The target was an Hpt domain-containing protein from a Gemmatimonadaceae bacterium, possibly just one domain of the full chain. Hpt domains are helical modules best known for relaying phosphoryl groups in two-component signaling.

Target sequence: MTDSQNAEPGDSAEQSATDDAALGRLRRFGGGKLLDEMIGLFVSTAPDRIQAARTGVDTANVAAAEMALHSLKSSSAQLGAMQMQRLSERGEQLARSGTLDGVDRIVADLEEEFARVQTWLGRSRTVEAK

Starting binder, a 78-residue minibinder: MLTAKEEFIKEVREFYRAAGNPDFDTSQYEEMYDDLLAAARGEAKFDLDKYPELMKEPNFKAIFGLGVEMAEREVENE

The two are predicted to dock like this:
Amino acid sequence: MTDSQNAEPGDSAEQSATDDAALGRLRRFGGGKLLDEMIGLFVSTAPDRIQAARTGVDTANVAAAEMALHSLKSSSAQLGAMQMQRLSERGEQLARSGTLDGVDRIVADLEEEFARVQTWLGRSRTVEAK
Amino acid sequence: MLTAKEEFIKEVREFYRAAGNPDFDTSQYEEMYDDLLAAARGEAKFDLDKYPELMKEPNFKAIFGLGVEMAEREVENE
């Protein structure tokens, strides 16, 4: 886990791959139970969304790729998976402009980042051991 | 002038219109927003188990995240 610099409003020089504050918000709303449920929902559905984006690229289906990436962008932001959110947004913007050039690499990067996100989420769940 | 809840439901309807289901019954999302607002105020803990059918919906995570954000904003503006 790397420390991220606390940013003042208007400072965007450094962006962390993950944001613990999003998990803290879920815990505040519904405790560890809500957090565990939302983590489980994300982990169980994100591979399907990533695969849908890959299928959209492989079949030259711009609309399908866009839809999958839009869904990933929103769900990633909810959990604080901010690098996945940024990758998904970039891919969504490309698809929206009518091209899938570069989206296959974005999908590969999403697969790699998802593995890191799962490790991060696993650690975040064990914070409650007391 | 729309309330925060009416704005949330407007956004929910847009999700379903875009998905080709403009007649989707929003009543469970209305109840969910009330629960999210209560949780944002510290009055109760949000219980996702009340909404098992919503959890099956493809747009649920995005809509839930929007609801959390809007409920927090409503409390901040009080």
């Amino acid at each position: 886990m790397t420390d991220s610099q606390n940013a003042e409003p208007g400072d965007s020089a450094e962006q962390s791959a993950t944001d613990d504050a999003a998990l803290g918000r879920l815990r505040r709303f519904g405790g560890g139970k809500l957090l565990d449920e939302m983590i489980g929902l994300f982990v169980s559905t994100a591979p399907d969304r990533i695969q849908a984006a890959r299928t959209g690229v492989d079949t030259a289906n711009v609309a399908a790729a866009e839809m999958a990436l839009h869904s990933l962008k929103s769900s990633s932001a909810q959990l604080g998976a901010m690098q996945m959110q940024r990758l998904s947004e970039r891919g969504e913007q490309l698809a929206r402009s009518g091209t899938l050039d570069g989206v296959d690499r974005i999908v590969a990067d999403l697969e790699e980042e998802f593995a890191r996100v799962q490790t991060w989420l696993g650690r975040s769940r064990t914070v409650e051991a007391k | 002038m729309l309330t925060a809840k009416e704005e949330f439901i407007k956004e929910v309807r847009e999700f379903y219109r875009a998905a080709g289901n403009p007649d989707f019954d929003t009543s469970q999302y209305e109840e969910m927003y009330d629960d999210l607002l209560a949780a944002a105020r510290g009055e109760a803990k949000f219980d996702l188990d009340k909404y098992p059918e919503l959890m099956k919906e493809p747009n649920f995570k995005a809509i839930f995240g929007l609801g959390v954000e809007m409920a927090e904003r409503e409390v901040e503006n009080e």

The site was largely helical, with a short loop at Gly30 and Gly31. Here the target offered hydrophobic side chains (Phe29, Leu34, Met38, Leu41), charged ones (Arg25, Arg28, Lys33, Glu37, Arg49) and polar ones (Thr45, Ser71, Ser74, Ser75, Gln78). The starting binder met it with its second and fourth helices and a loop between them. All the complexes were modeled, and every binding outcome was a prediction drawn from them, not a measurement. Each mutant was built on, and compared with, the best design so far, called the template.

N59E left predicted affinity about where it was. Neither asparagine nor glutamate at this binder loop position held a steady contact with the target, and the starting design remained the template.

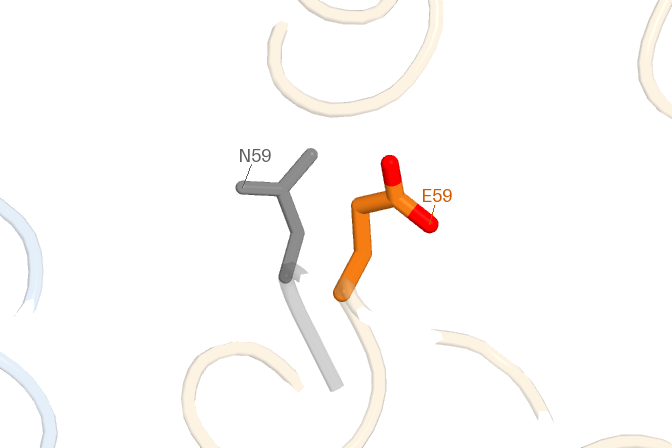
N59E, with no target residue near enough to draw; in the close-ups, old side chains are gray, new ones orange and target residues blue. Only one of the repeated predictions is pictured each time, with dashes for its possible hydrogen bonds; the text counts only contacts that most of the models share.

L36A came out level in the prediction and was not kept. Alanine in the second helix still lay against the target's Phe29, as leucine had, but the binder shifted. Its Phe46 lost a backbone hydrogen bond to Phe29, while its Phe64 reached that ring and its Ala62 backbone bonded to the target's Gln78. The changes may have roughly canceled.

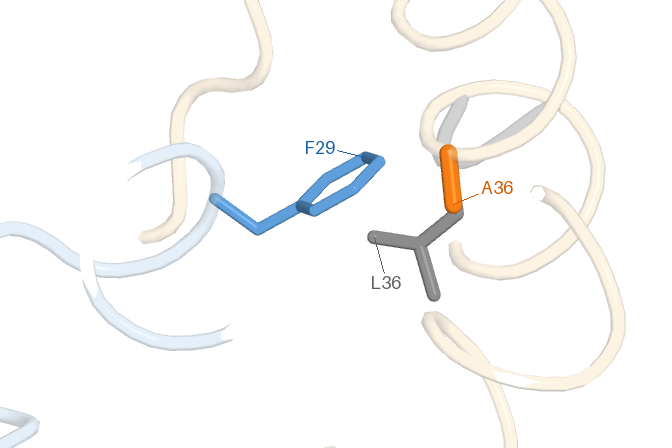
L36A beside target Phe29, with the old binder laid onto the new pose.

A39S/L48A produced a large predicted loss. The binder's Ala39 had rested on target Phe29, and its Leu48 on target Leu34 and Glu37. The mutant could not be placed reliably, so its contacts were unknown. Putting a hydroxyl beside the ring and shortening the leucine could each have weakened hydrophobic packing.

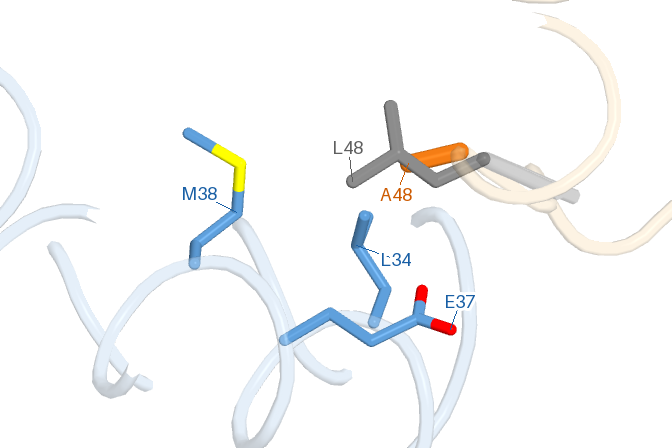
L48A laid onto the earlier design's pose, with target Leu34, Glu37 and Met38.

A39V/V68Y/E72L was computed to be unfavorable. All three original side chains had touched the target's Phe29; Val68 also met target Arg25, and Glu72 formed salt bridges with target Arg25 and Arg28. No dependable binding mode emerged. Crowding around the ring and removal of the acid were both plausible causes.

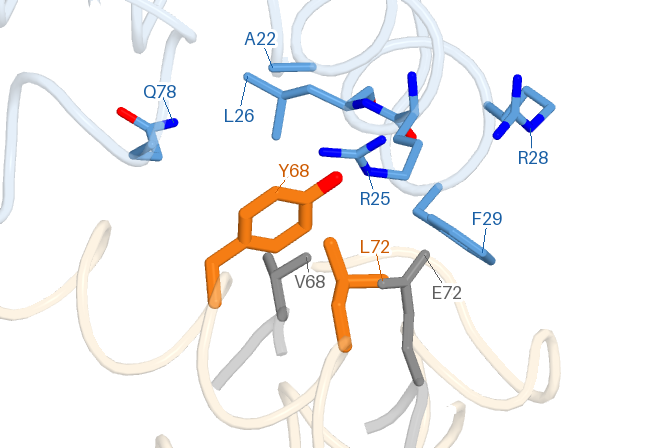
V68Y and E72L near target Arg25, Leu26, Arg28 and Phe29.

A39R was predicted to impair binding severely, and the binder's placement was again uncertain. This time the substitution at 39 stood alone. A methyl group had fitted against the target's Phe29, and a long, charged side chain probably had no room there.

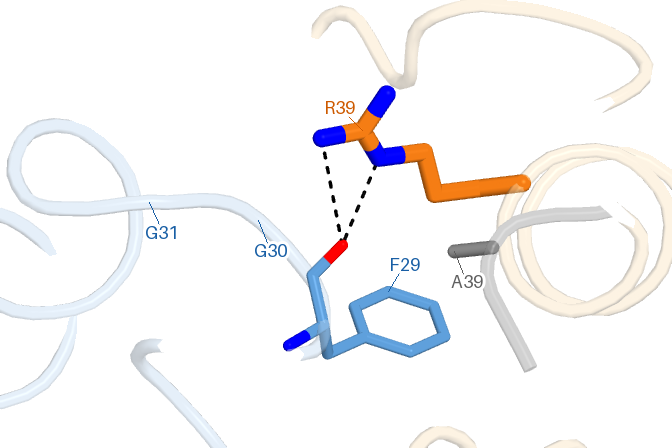
A39R with target Phe29, Gly30 and Gly31.

D49G/K61E gave a large predicted gain and became the template. In the binder's fourth helix, Glu61 kept the lysine's packing on target Leu41 and Ser75 and made a salt bridge to target Arg49, whose charge would have opposed the lysine. In the loop, Asp49 had paired with target Lys33 but also sat near the like charge of target Glu37; glycine shed both interactions. Either substitution could have relieved repulsion, and their shares could not be separated.

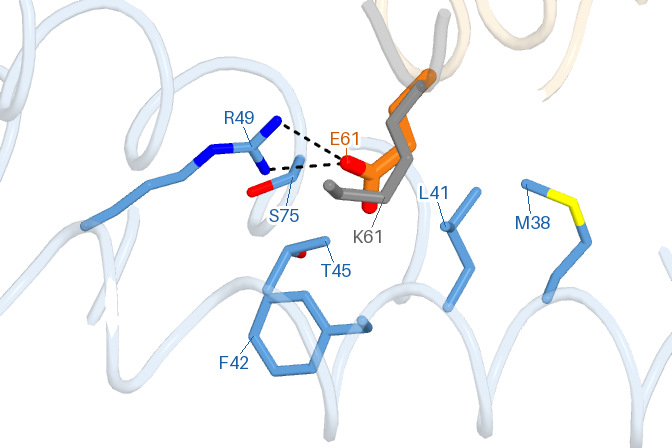
K61E among target Leu41, Thr45, Arg49 and Ser75.

F46G/A71R came out far behind in the prediction. The binder's Phe46 had covered target Leu34 and made a backbone hydrogen bond to target Phe29. Glycine kept neither, the binder moved, and its Lys45 left target Gly30. The new Arg71 only grazed Phe29, where alanine had made no lasting contact. The ring may have been holding the loop in position, though it was not removed on its own.

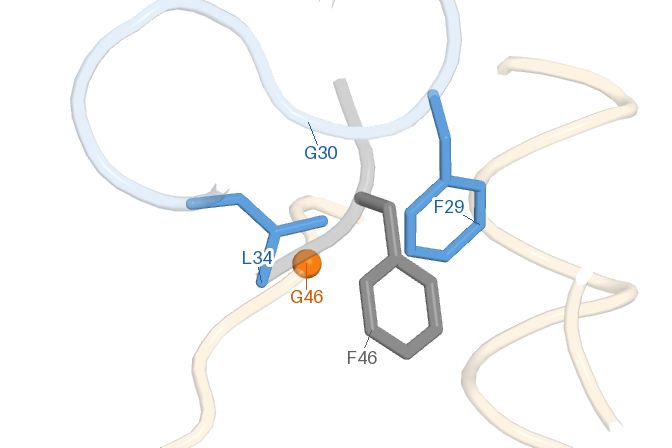
F46G with target Phe29, Gly30 and Leu34.

With L36M/F46I, predicted affinity was lower. The binder's Ile46 preserved the backbone hydrogen bond but leaned on target Phe29 instead of Leu34, and its Met36 merely brushed the ring that leucine had contacted. Since alanine had been tolerated at 36, the uncovered Leu34 seemed the likelier cause.

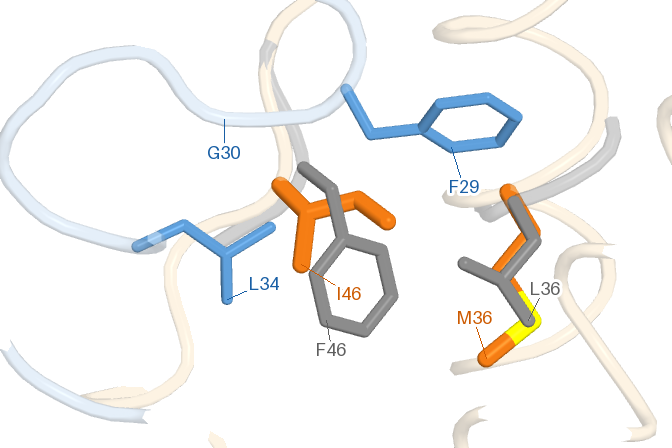
F46I and L36M around target Phe29, Gly30 and Leu34.

A39Y/G65I/V68R led to a steep predicted loss, with no trustworthy model of the complex. Binder Ala39 and Val68 had flanked target Phe29, and Gly65 had just reached target Gln78. Every substitution added bulk, suggesting overcrowding, and arginine at 68 would also have brought a positive charge near target Arg25.

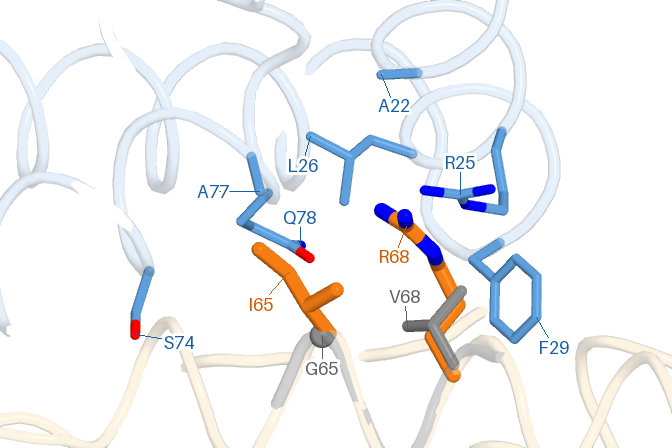
G65I and V68R laid onto the earlier design's pose, with target Arg25, Phe29, Ser74 and Gln78.

F64E was computed to be strongly unfavorable. The binder's phenylalanine had spanned target Leu34 and Met38, whereas glutamate reached only Met38. The likely cost was lost hydrophobic surface, together with a carboxylate set against a greasy patch without a charged partner.

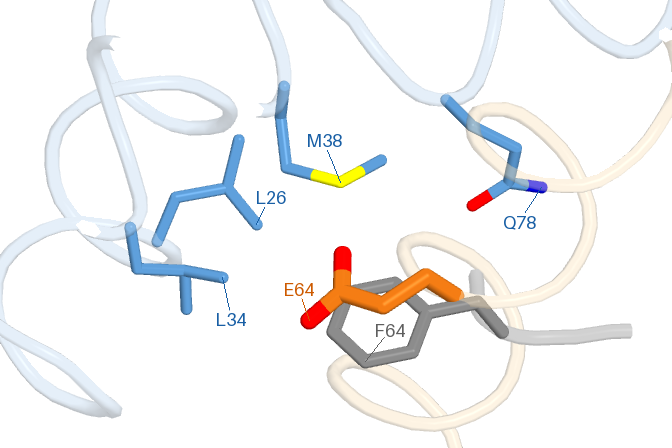
F64E facing target Leu26, Leu34, Met38 and Gln78.

G65A was predicted to improve binding and was carried into the template. The added methyl turned a glancing touch on the target's Gln78 into real packing, and the binder's Phe64 now met Gln78 too. Alanine also favors a helix more than glycine does, which may have steadied this stretch.

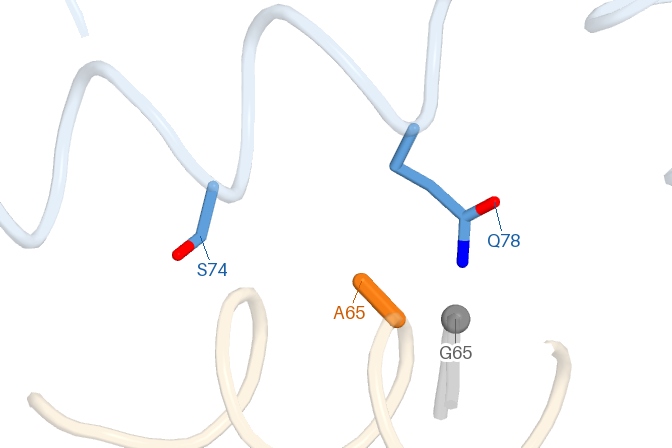
G65A next to target Ser74 and Gln78.

For E61D/A65I/E69Y, predicted affinity fell sharply. Binder Asp61 retained the salt bridge to target Arg49 and the contact with Ser75, but lost glutamate's packing on Leu41 and Thr45 and its hydrogen bond to Thr45. Ile65 met target Gln78 as alanine had, and position 69 stayed clear of the target with either side chain. The shorter acid was the most visible defect, although the isoleucine's bulk may have contributed.

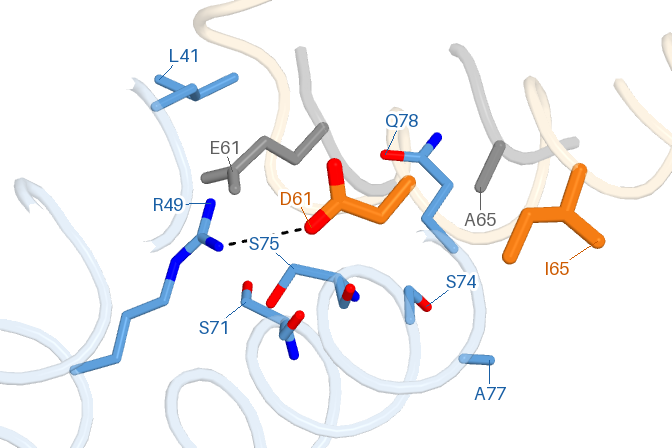
E61D and A65I with target Leu41, Arg49, Ser75 and Gln78.

F64L/A65H finished well behind the template in the prediction. Binder Leu64 held on to target Met38 but gave up Leu34 and Gln78, while His65 touched target Ala77 as well as Gln78. As with glutamate at 64, Leu34 was out of reach, suggesting that the ring's size mattered, though the histidine could have carried part of the cost.

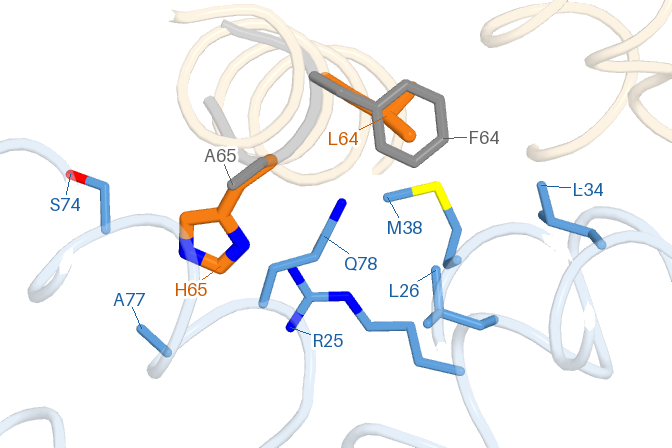
F64L and A65H near target Leu34, Met38, Ala77 and Gln78.

D47E/L48F/E61D was predicted to impair binding markedly. Lengthening the binder's Asp47 broke its salt bridge to target Lys33, while Phe48 covered target Leu34 and Glu37 as leucine had. Asp61 this time kept its bonds to target Thr45 and Arg49 but no longer packed against Thr45 or Ser75. The binder's Glu72 also lost target Arg28. Charges were unchanged, so side-chain length and fit were probably responsible.

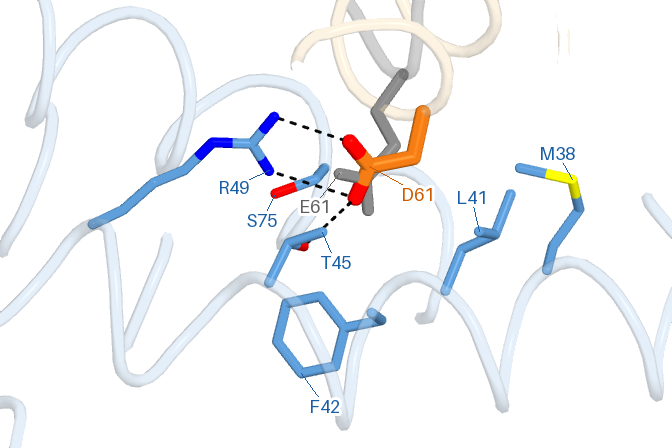
E61D among target Leu41, Thr45, Arg49 and Ser75.

N59E/A62V/V68I came out ahead in the prediction and became the template. Where asparagine had been idle, binder Glu59 formed a salt bridge with target Arg49 and a hydrogen bond to Ser71. Val62 settled against target Ser71 and Ser74, the latter only skimmed by alanine, and Ile68 kept valine's contacts with target Arg25 and Phe29. Binder Phe64 let go of Gln78, and Glu72 stopped packing on Arg25 but stayed paired with its charge. N59E alone had made no difference in the starting design, so its new contacts apparently depended on other substitutions, and no single change could take the credit.

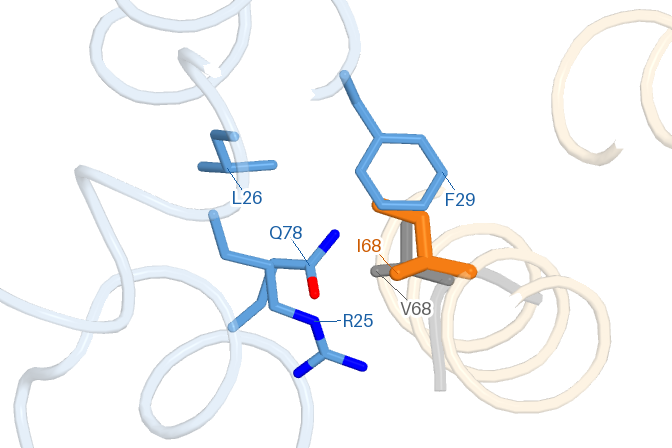
V68I with target Arg25, Leu26, Phe29 and Gln78.

E61L/E69Y/E72K incurred a heavy predicted loss and could not be positioned with confidence. Leucine could not reproduce the bonds from binder Glu61 to target Thr45 and Arg49, and lysine at 72 reversed the charge that had paired with target Arg25 and Arg28. Glu69 had made no steady contact, so the other two substitutions were the likelier causes.

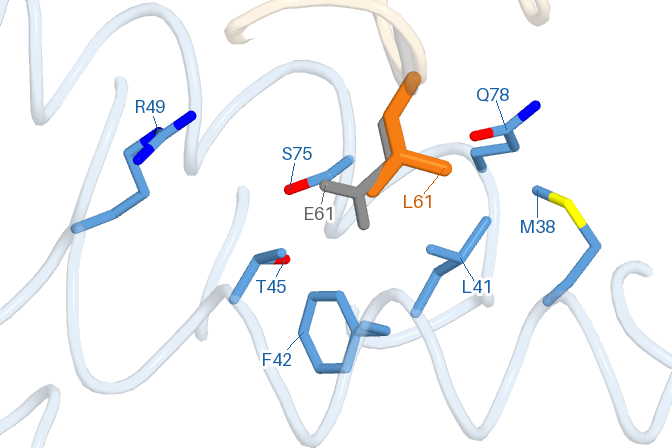
E61L with target Leu41, Thr45, Arg49 and Ser75.

E61H made predicted affinity much lower. The binder's histidine still lay on target Leu41 and Ser75 and added Gln78, and its Glu72 regained packing on target Arg25. However, the salt bridge to Arg49 and all contact with Thr45 disappeared. This lone substitution suggested that packing at 61 could not replace glutamate's polar interactions.

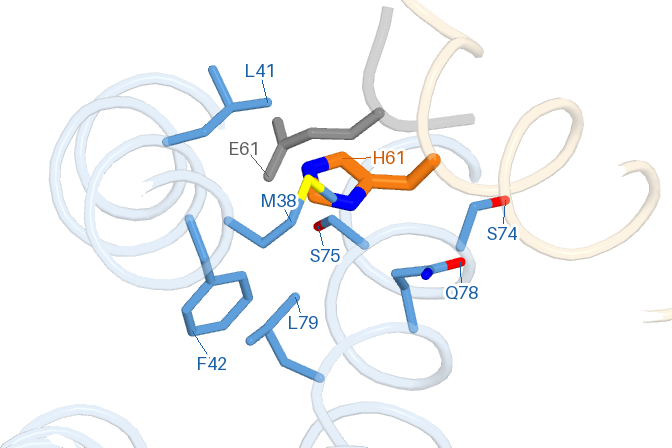
H61 in the E61H mutant, with target Leu41, Ser74, Ser75 and Gln78.

The best design overall carried D49G/N59E/K61E/A62V/G65A/V68I. It was predicted to bind far better than the starting binder, with a confidently modeled interface.

Final sequence: MLTAKEEFIKEVREFYRAAGNPDFDTSQYEEMYDDLLAAARGEAKFDLGKYPELMKEPEFEVIFALGIEMAEREVENE

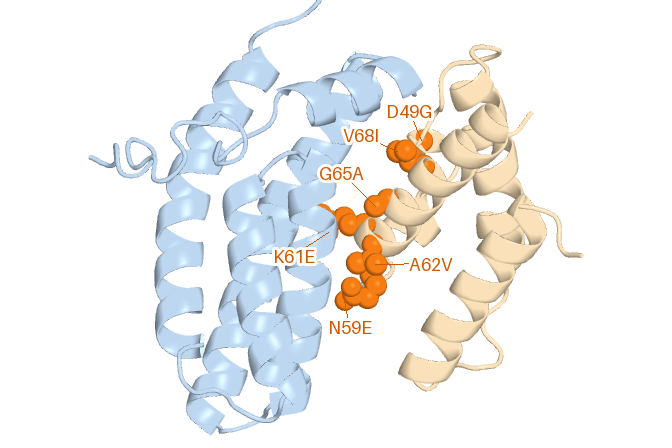
The final complex, with the target pale blue, the binder pale orange and side chains that differ from the start as orange spheres.

Taken together, the predictions favored a hydrophobic center edged with well-placed acids. The center called for phenylalanine at binder position 64, across target Leu34 and Met38, and a loop presenting Phe46 and Leu48 to Leu34, with its backbone bonded to target Phe29. Around that ring, the models preferred alanine at binder position 39 and valine or isoleucine at 68, while 36 accepted leucine or alanine. Alanine at 65 suited target Gln78, and valine at 62 fitted against target Ser71 and Ser74.

At the edges, the favored arrangement was binder Glu61 reaching target Thr45 and Arg49, supported by Glu59, with binder Glu72 facing target Arg25 and Arg28 and binder Asp47 paired with target Lys33. The predictions argued against a charged or smaller side chain at 64, and against replacing Glu61 or Ala39. On the weaker evidence of combined substitutions, they also disfavored bulk at 65, very large residues at 68, removal of the ring at 46, positive charge facing the target's arginines, and an acid beside its Glu37.